The target is a type II toxin-antitoxin system HicB family antitoxin from Planctomycetota; the sequence shown may be one domain of it.

Target sequence: MRRYGVVLEPTRTGFSAYVPDLPGCVSAGKTRRQTLSLIKGAIRFHIEGMEKDGTPVPEPTSICETVEV

Starting binder, a 94-residue minibinder: MSEIEKETLKVLEEIRDIVKKLKNGDKSESEKELIKRLGELLKLLRELQKQNGSRYAHQIQVADPEDGAEILAQGHLDIIEQTVDKMIETVKNQ

A model of the two together, with the target as the first chain:
């Protein structure tokens, strides 16, 4: 089981999300839950496409850190 | 390149142009009109991907194309542009 990092961005009217380790996976929806559900599907399709093409699937290596400023 | 692939490429190139205009605040067209057109294009893209089987390509997934276009326009437009560029490459190389 791979755990890809997801960056979730609240917007004025909803949420958008993207996956740092998989450029080309993006989702948008009105709720956090809906947007996360969509990005899960996007990741699955992206990986399936890479596997079908014989392209190595990137490992989930991105790390999100917080710092005090 | 098939007729579906040609149409998909045209749609993707127009999406890319709209995203660039939204990023740059192009004053020649209203933001509202750009977002409306983006929603129409996302709807067309979804239908073309169903017909072409390119659902295994890079993905822009929205719950509702009209609301999704508005939400994406408020989000990280650089990431959206990058995603569209990758989708264009995929169609050209199929």
């Amino acid at each position: 089981m791979r755990r890809y990092g997801v960056v979730l961005e609240p917007t004025r009217t909803g949420f958008s999300a993207y996956v740092p380790d998989l450029p080309g996976c993006v989702s948008a929806g009105k709720t956090r839950r809906q947007t996360l559900s969509l990005i899960k599907g996007a990741i699955r399709f992206h990986i399936e496409g890479m596997e079908k093409d014989g392209t190595p699937v990137p490992e989930p290596t991105s790390i999100c850190e917080t710092v005090e400023v | 390149m098939s007729e579906i692939e040609k149409e998909t490429l045209k749609v993707l190139e127009e999406i890319r142009d709209i995203v660039k205009k939204l990023k740059n605040g192009d004053k020649s067209e209203s933001e509202k009109e750009l977002i409306k057109r983006l929603g129409e294009l996302l709807k067309l893209l979804r239908e073309l991907q169903k017909q072409n089987g390119s659902r295994y390509a890079h993905q822009i997934q929205v719950a509702d194309p009209e609301d999704g276009a508005e939400i994406l326009a408020q989000g990280h437009l650089d990431i959206i542009e990058q995603t569209v560029d990758k989708m264009i490459e995929t169609v050209k190389n199929q």

Every structure and every outcome here is computed, not measured, so experiments could tell a different story.

Trial 1 makes a single mutation in the starting design, K36E, which swaps a positive side chain for a negative one. K36 sits on the binder's second helix and has no lasting contact with the target. Computed binding stays about level, and the starting design remains the incumbent. E36 doesn't reach the target either. Elsewhere, the salt bridge between the binder's E70 and the target's R12 disappears from the model. A charge this far from the target probably has little to act on, and the E70 salt bridge may matter less than it looks.

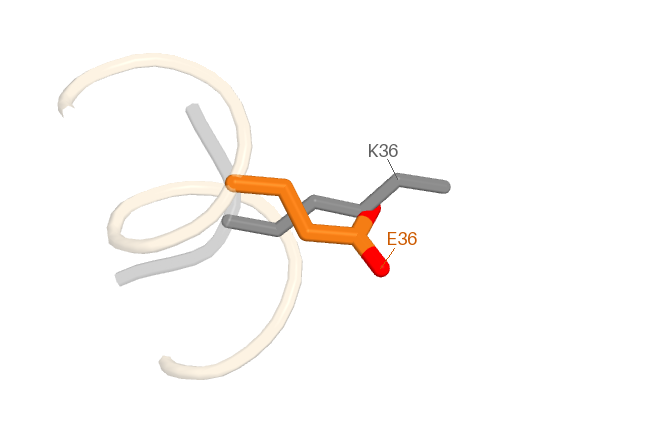
K36E on the binder, old side chain in gray and new one in orange, with no target residue (blue in these views) close enough to be drawn. Here and below, any dashes link polar atoms that lie close in one sampled model; the discussion ignores those that don't recur across predictions.

Trial 2 combines I60T + I80L + Q82M. In the incumbent, I60 in the loop after helix 3 and I80 on helix 5 both just graze the target's V26, while Q82, also on helix 5, has no steady contact. The variant ranks lower, and the incumbent stays. The model can't place the three new side chains reliably, so there are no new contacts to read. One possible factor is I60T, which puts a smaller, more polar side chain beside the greasy V26, but the three mutations can't be separated.

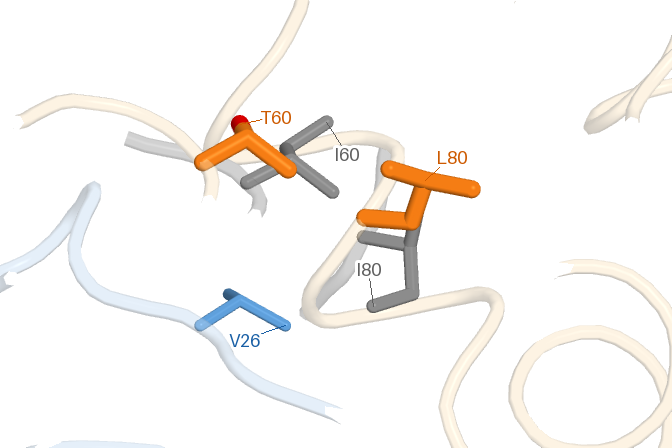
I60T and I80L, with the variant laid onto the earlier design's pose, near target residue V26.

Trial 3 brings R37K + Q59Y + H76N. R37, on helix 2, touches nothing on the target. Q59, at the end of helix 3, pairs backbone to backbone with the target's G24 and V26 and rests its side chain on A42 and F45. H76, in the loop before helix 5, lies against E9 and hydrogen-bonds to it through its own backbone. This combination is expected to enhance affinity, and it becomes the incumbent. Y59 keeps the backbone pairing with V26, loses the one with G24, and now lies against H46. N76 has only a glancing contact with E9, and the E70 salt bridge with R12 is gone again. The aromatic ring of Y59 beside H46 is a plausible source of the gain, though the mutations arrived together.

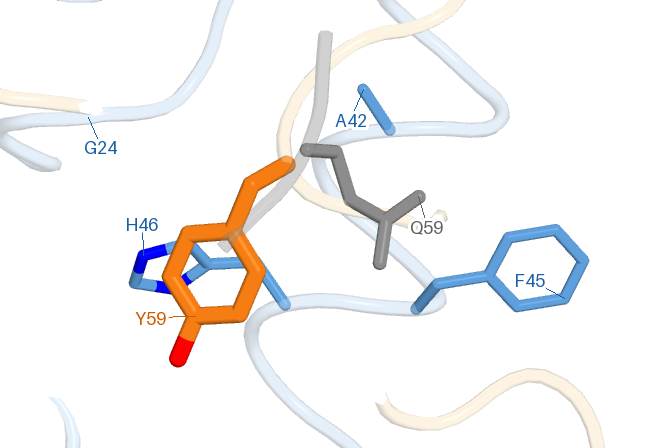
Q59Y, with target residues G24, A42, F45 and H46.

Trial 4 tests H58N + Y59F. H58, next to Y59 on helix 3, packs against the target's F45 and H46. Y59 has the contacts just described, with V26 and H46. Predicted affinity neither rises nor falls noticeably, and the incumbent is kept. F59 still pairs with V26 and leans on H46, and it also reaches G24. N58 keeps only a light touch on F45, and I71 no longer contacts K30. Since F differs from Y only by a hydroxyl, the ring may be what counts at 59, unless the change at 58 is hiding an effect.

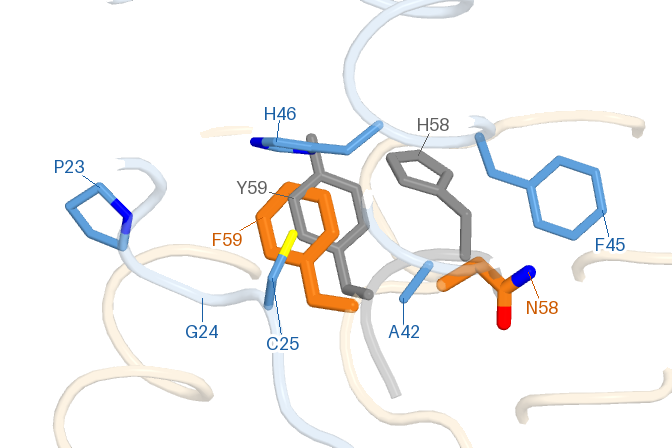
Y59F and H58N, with target residues P23, G24, C25, A42, F45 and H46.

Trial 5 pairs A63L + T90P. A63 is a small loop residue resting on the target's Q34. T90, near the end of helix 5, has no steady contact. Computed binding goes down sharply, and the incumbent holds. Neither new side chain has a trustworthy position in the model. L63 may be too bulky for a spot that held only a methyl group, but proline tends to disrupt helices, so P90 could be to blame instead.

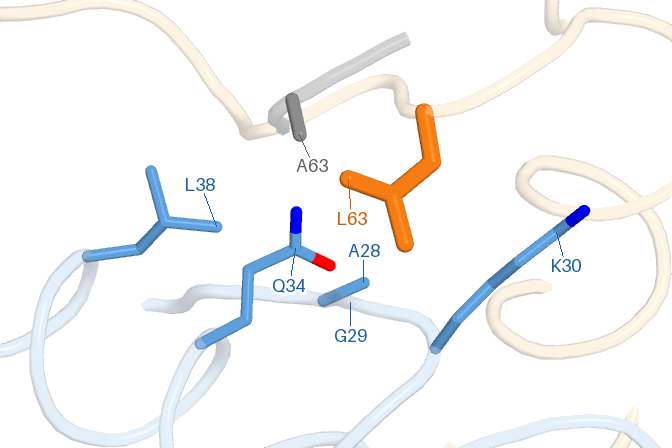
A63L, with the variant laid onto the earlier design's pose, near target residues A28, G29, K30, Q34 and L38.

Trial 6 joins H58R + E70K + K86G. H58 packs on F45 and H46; E70, on helix 4, brushes T13; K86, on helix 5, brushes P23. The variant ranks lower, leaving the incumbent in place. None of the three replacements can be located with confidence. H58R and E70K both add positive charge near a target surface that already carries R12 and H46, which may contribute, but no single mutation can be singled out.

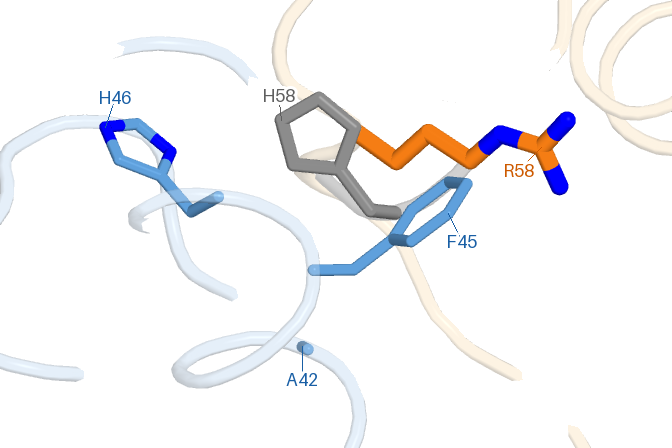
H58R, with target residues A42, F45 and H46.

Trial 7 places two acids side by side, Y59D + I60D. Y59 pairs with the V26 backbone and lies on H46, and I60 lightly touches V26. Predicted affinity falls by a large margin, so the incumbent survives. The model offers no dependable position for either aspartate. Both mutations trade a large, mostly greasy side chain for a small charged one, a poor match for V26, though the damage can't be divided between them.

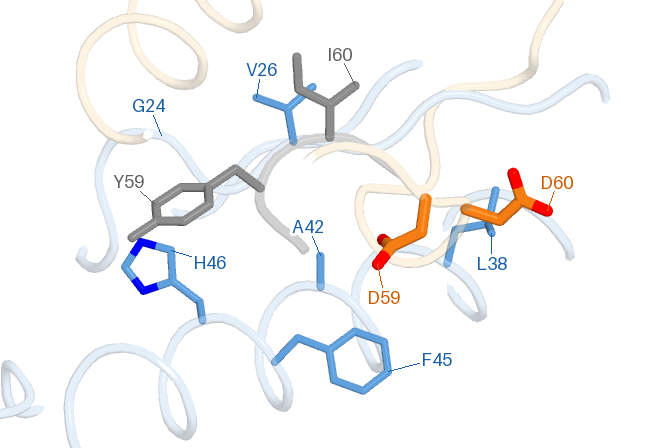
Y59D and I60D, with the variant laid onto the earlier design's pose, near target residues G24, V26, L38, A42, F45 and H46.

Trial 8 is I71D alone. I71 is a central residue of helix 4, packed against the target's G14, F15, A28, G29 and K30. The mutation is expected to reduce affinity, and the incumbent remains. D71 has no reliable placement. Because nothing else changed, the loss belongs to this position: a charged side chain probably can't replace a greasy one against F15 and A28, even with the positive K30 close by.

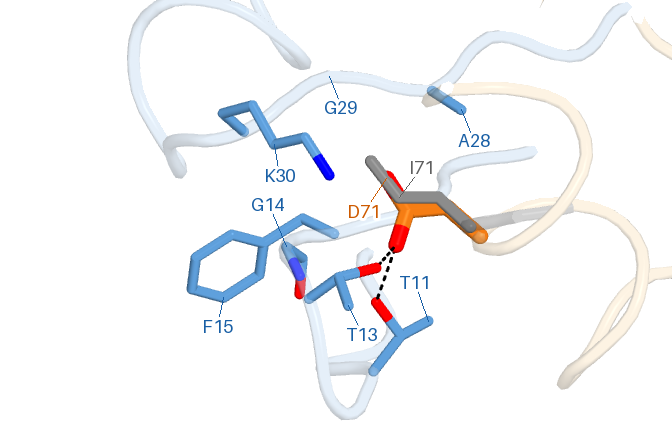
I71D, with target residues T11, T13, G14, F15, A28, G29 and K30.

Trial 9 is also a single mutation, K86I. K86 has only slight contact with the target's P23. Computed binding goes up, and this design takes over as the incumbent. I86 now sits firmly against P23, and I80, on the same helix, settles onto V26. A greasy side chain likely suits proline better than a charged one does.

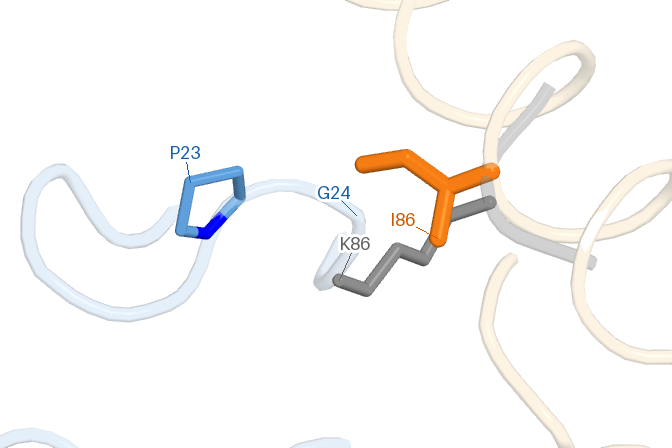
K86I, with target residues P23 and G24.

Trial 10 mixes D67K + L72T + Q94S. D67, at the start of helix 4, lies against the target's K30. L72, further along that helix, packs on A28. Q94, the last residue, touches nothing steadily. The variant ranks far lower, and the incumbent stands. No new side chain is placed with any certainty. D67K sets two positive charges near each other, which should repel, but L72T also removes greasy bulk beside A28, and this trial can't tell the two apart.

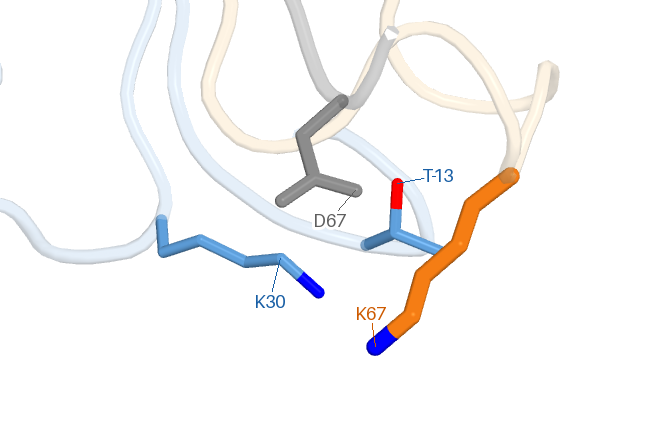
D67K, with the variant laid onto the earlier design's pose, near target residues T13 and K30.

Trial 11 changes Q61M + L72R + I80L. Q61, in the loop after helix 3, pairs backbone to backbone with V26 and A28 and packs on S27, L38 and A42. L72 rests on A28, and I80 on V26. Predicted affinity drops steeply, and the incumbent is retained. The variant's contacts can't be trusted. L72R puts a long, charged side chain where a greasy one met A28, which is one likely problem among three candidates.

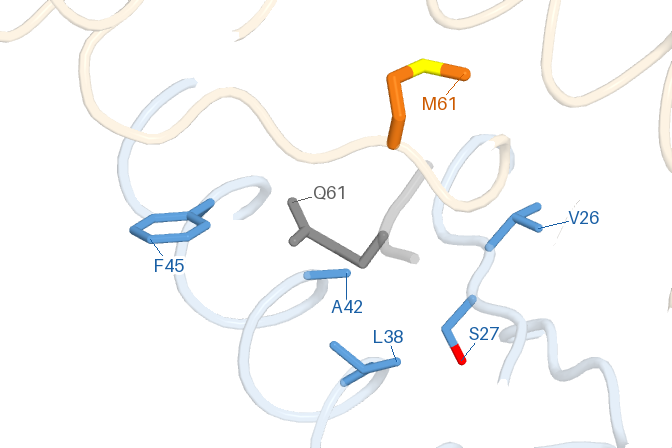
Q61M, with the variant laid onto the earlier design's pose, near target residues V26, S27, L38, A42 and F45.

Trial 12 couples H58Y + G75S. H58 now packs on F45 alone, and G75, in the loop after helix 4, skims T11 and S16. Computed binding is essentially unchanged, and the incumbent carries on. Y58 packs on F45 just as H58 did, while S75 adds a faint touch on E9. Around them, A63 gains Q34, I71 gains S16, and N76 gains a backbone hydrogen bond to E9. Q74 loses its packing on R12 and its hydrogen bonds to T13. These gains and losses may simply offset one another.

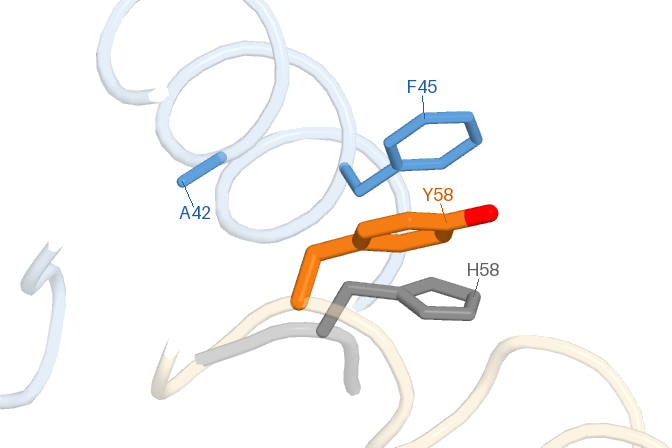
H58Y, with target residues A42 and F45.

Trial 13 is E47K, another charge reversal on helix 2, at a residue with no steady target contact. The variant ranks level with the incumbent, which is kept. K47 also stays clear of the target, and the only shift is that A63 now rests on Q34. As with K36E, the charge is probably too remote to matter.

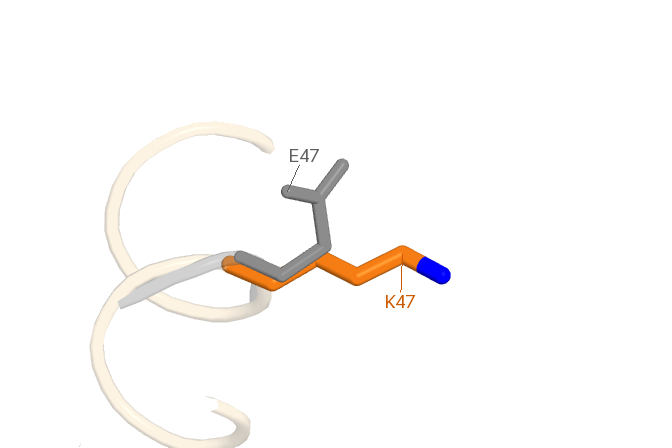
E47K, with no target residue close enough to be drawn.

Trial 14 joins E29F + H58Y. E29, in the loop before helix 2, has no steady contact with the target, and H58 packs on F45. Predicted affinity rises by a large margin, and this design becomes the incumbent. F29 still doesn't touch the target, and Y58 packs on F45 as before. R55, on helix 3, now reaches G49 and D53, and Q74 packs on T13, while Q61 lets go of S27 and I80 of V26. The contacts don't account for so large a gain. H58Y made no visible difference alongside G75S, which hints at a role for F29, perhaps within the binder itself, but neither mutation has been tried alone.

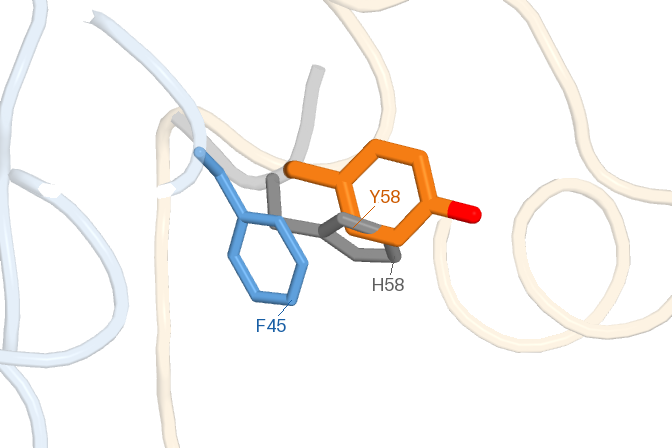
H58Y, with target residue F45.

Trial 15 tests L72V by itself. L72 packs on A28, and valine is just as greasy but slightly smaller. Computed binding goes down sharply, and the incumbent stays. V72 has no dependable position. With only one mutation made, the loss can be pinned to this site, where the shorter side chain may leave a gap.

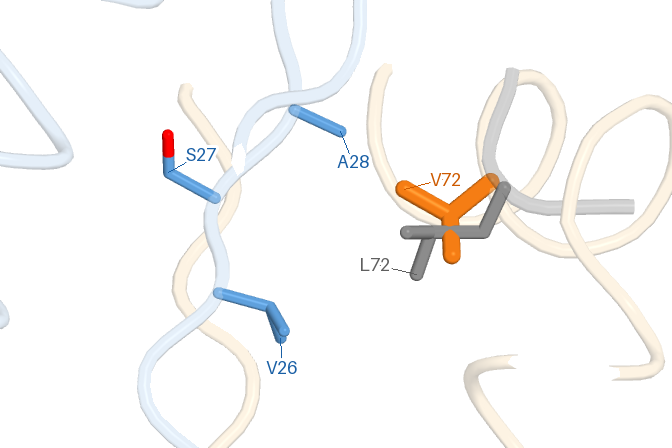
L72V, with target residues V26, S27 and A28.

Trial 16 combines Q61N + G75H. Q61 pairs with the backbones of V26 and A28 and packs on L38, A42 and F45; G75 has slight contact with T11. The variant ranks far lower, and the incumbent is unchanged. On paper much survives: N61 keeps both backbone pairings, L38 and A42, and its side chain hydrogen-bonds to the backbone of L38. H75 hydrogen-bonds to E9 and packs on E9, S16 and Y18. Yet N61 loses F45, L72 loses A28, and Q74 loses T13. The displaced L72 may be part of the trouble, but the contacts don't fully explain a fall this large.

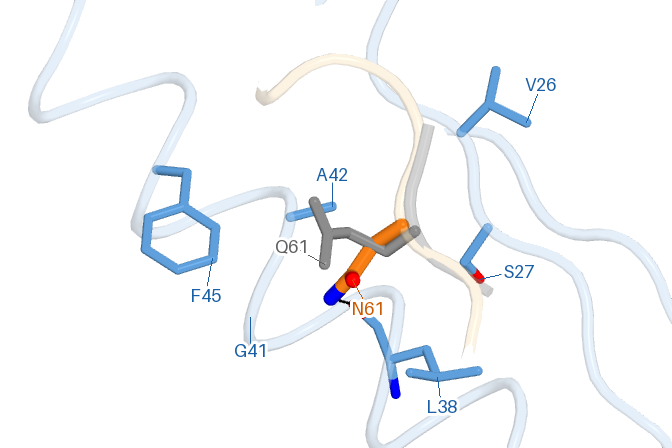
Q61N, with target residues V26, S27, L38, G41, A42 and F45.

The best design overall is the one from trial 14. It carries E29F, R37K, H58Y, Q59Y, H76N and K86I, and its computed binding is far above that of the starting design.

Final design: MSEIEKETLKVLEEIRDIVKKLKNGDKSFSEKELIKKLGELLKLLRELQKQNGSRYAYYIQVADPEDGAEILAQGNLDIIEQTVDIMIETVKNQ

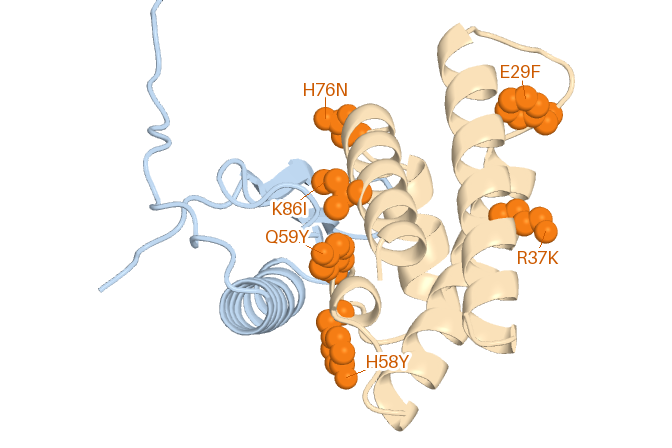
The whole final complex, with the target in pale blue, the binder in pale orange and the side chains that differ from the start as orange spheres.

The predictions favor a binder that meets this target with a greasy core on helix 4. Position 72 wants leucine: even valine alone costs a great deal. Position 71 wants a greasy side chain against F15 and A28, and aspartate fails there on its own. At 86, isoleucine against P23 beats lysine, also in isolation.

Other lessons are less certain because mutations came together. An aromatic residue looks right at 59, where Y and F both do well and aspartate appears in a much weaker variant. Tyrosine is a good choice at 58, although histidine and asparagine also rank respectably and arginine looks risky. Keeping Q61 seems wise, since both variants that replace it fall far. Small residues look safest at 63 and 75, as does a greasy one at 60.

For charge and polarity, the predictions favor an acid at 67 facing K30, and Q74 hydrogen-bonding with T11, R12 and T13. In the final model E31 also forms a salt bridge with R12, and R55 forms one with D53, though neither residue has been varied. What to avoid is charge against the greasy patch around F15, V26 and A28, and added positive charge near K30. Changes far from the target, such as those at 36 and 47, appear neutral, but E29F is a reminder that a residue without target contacts may still matter.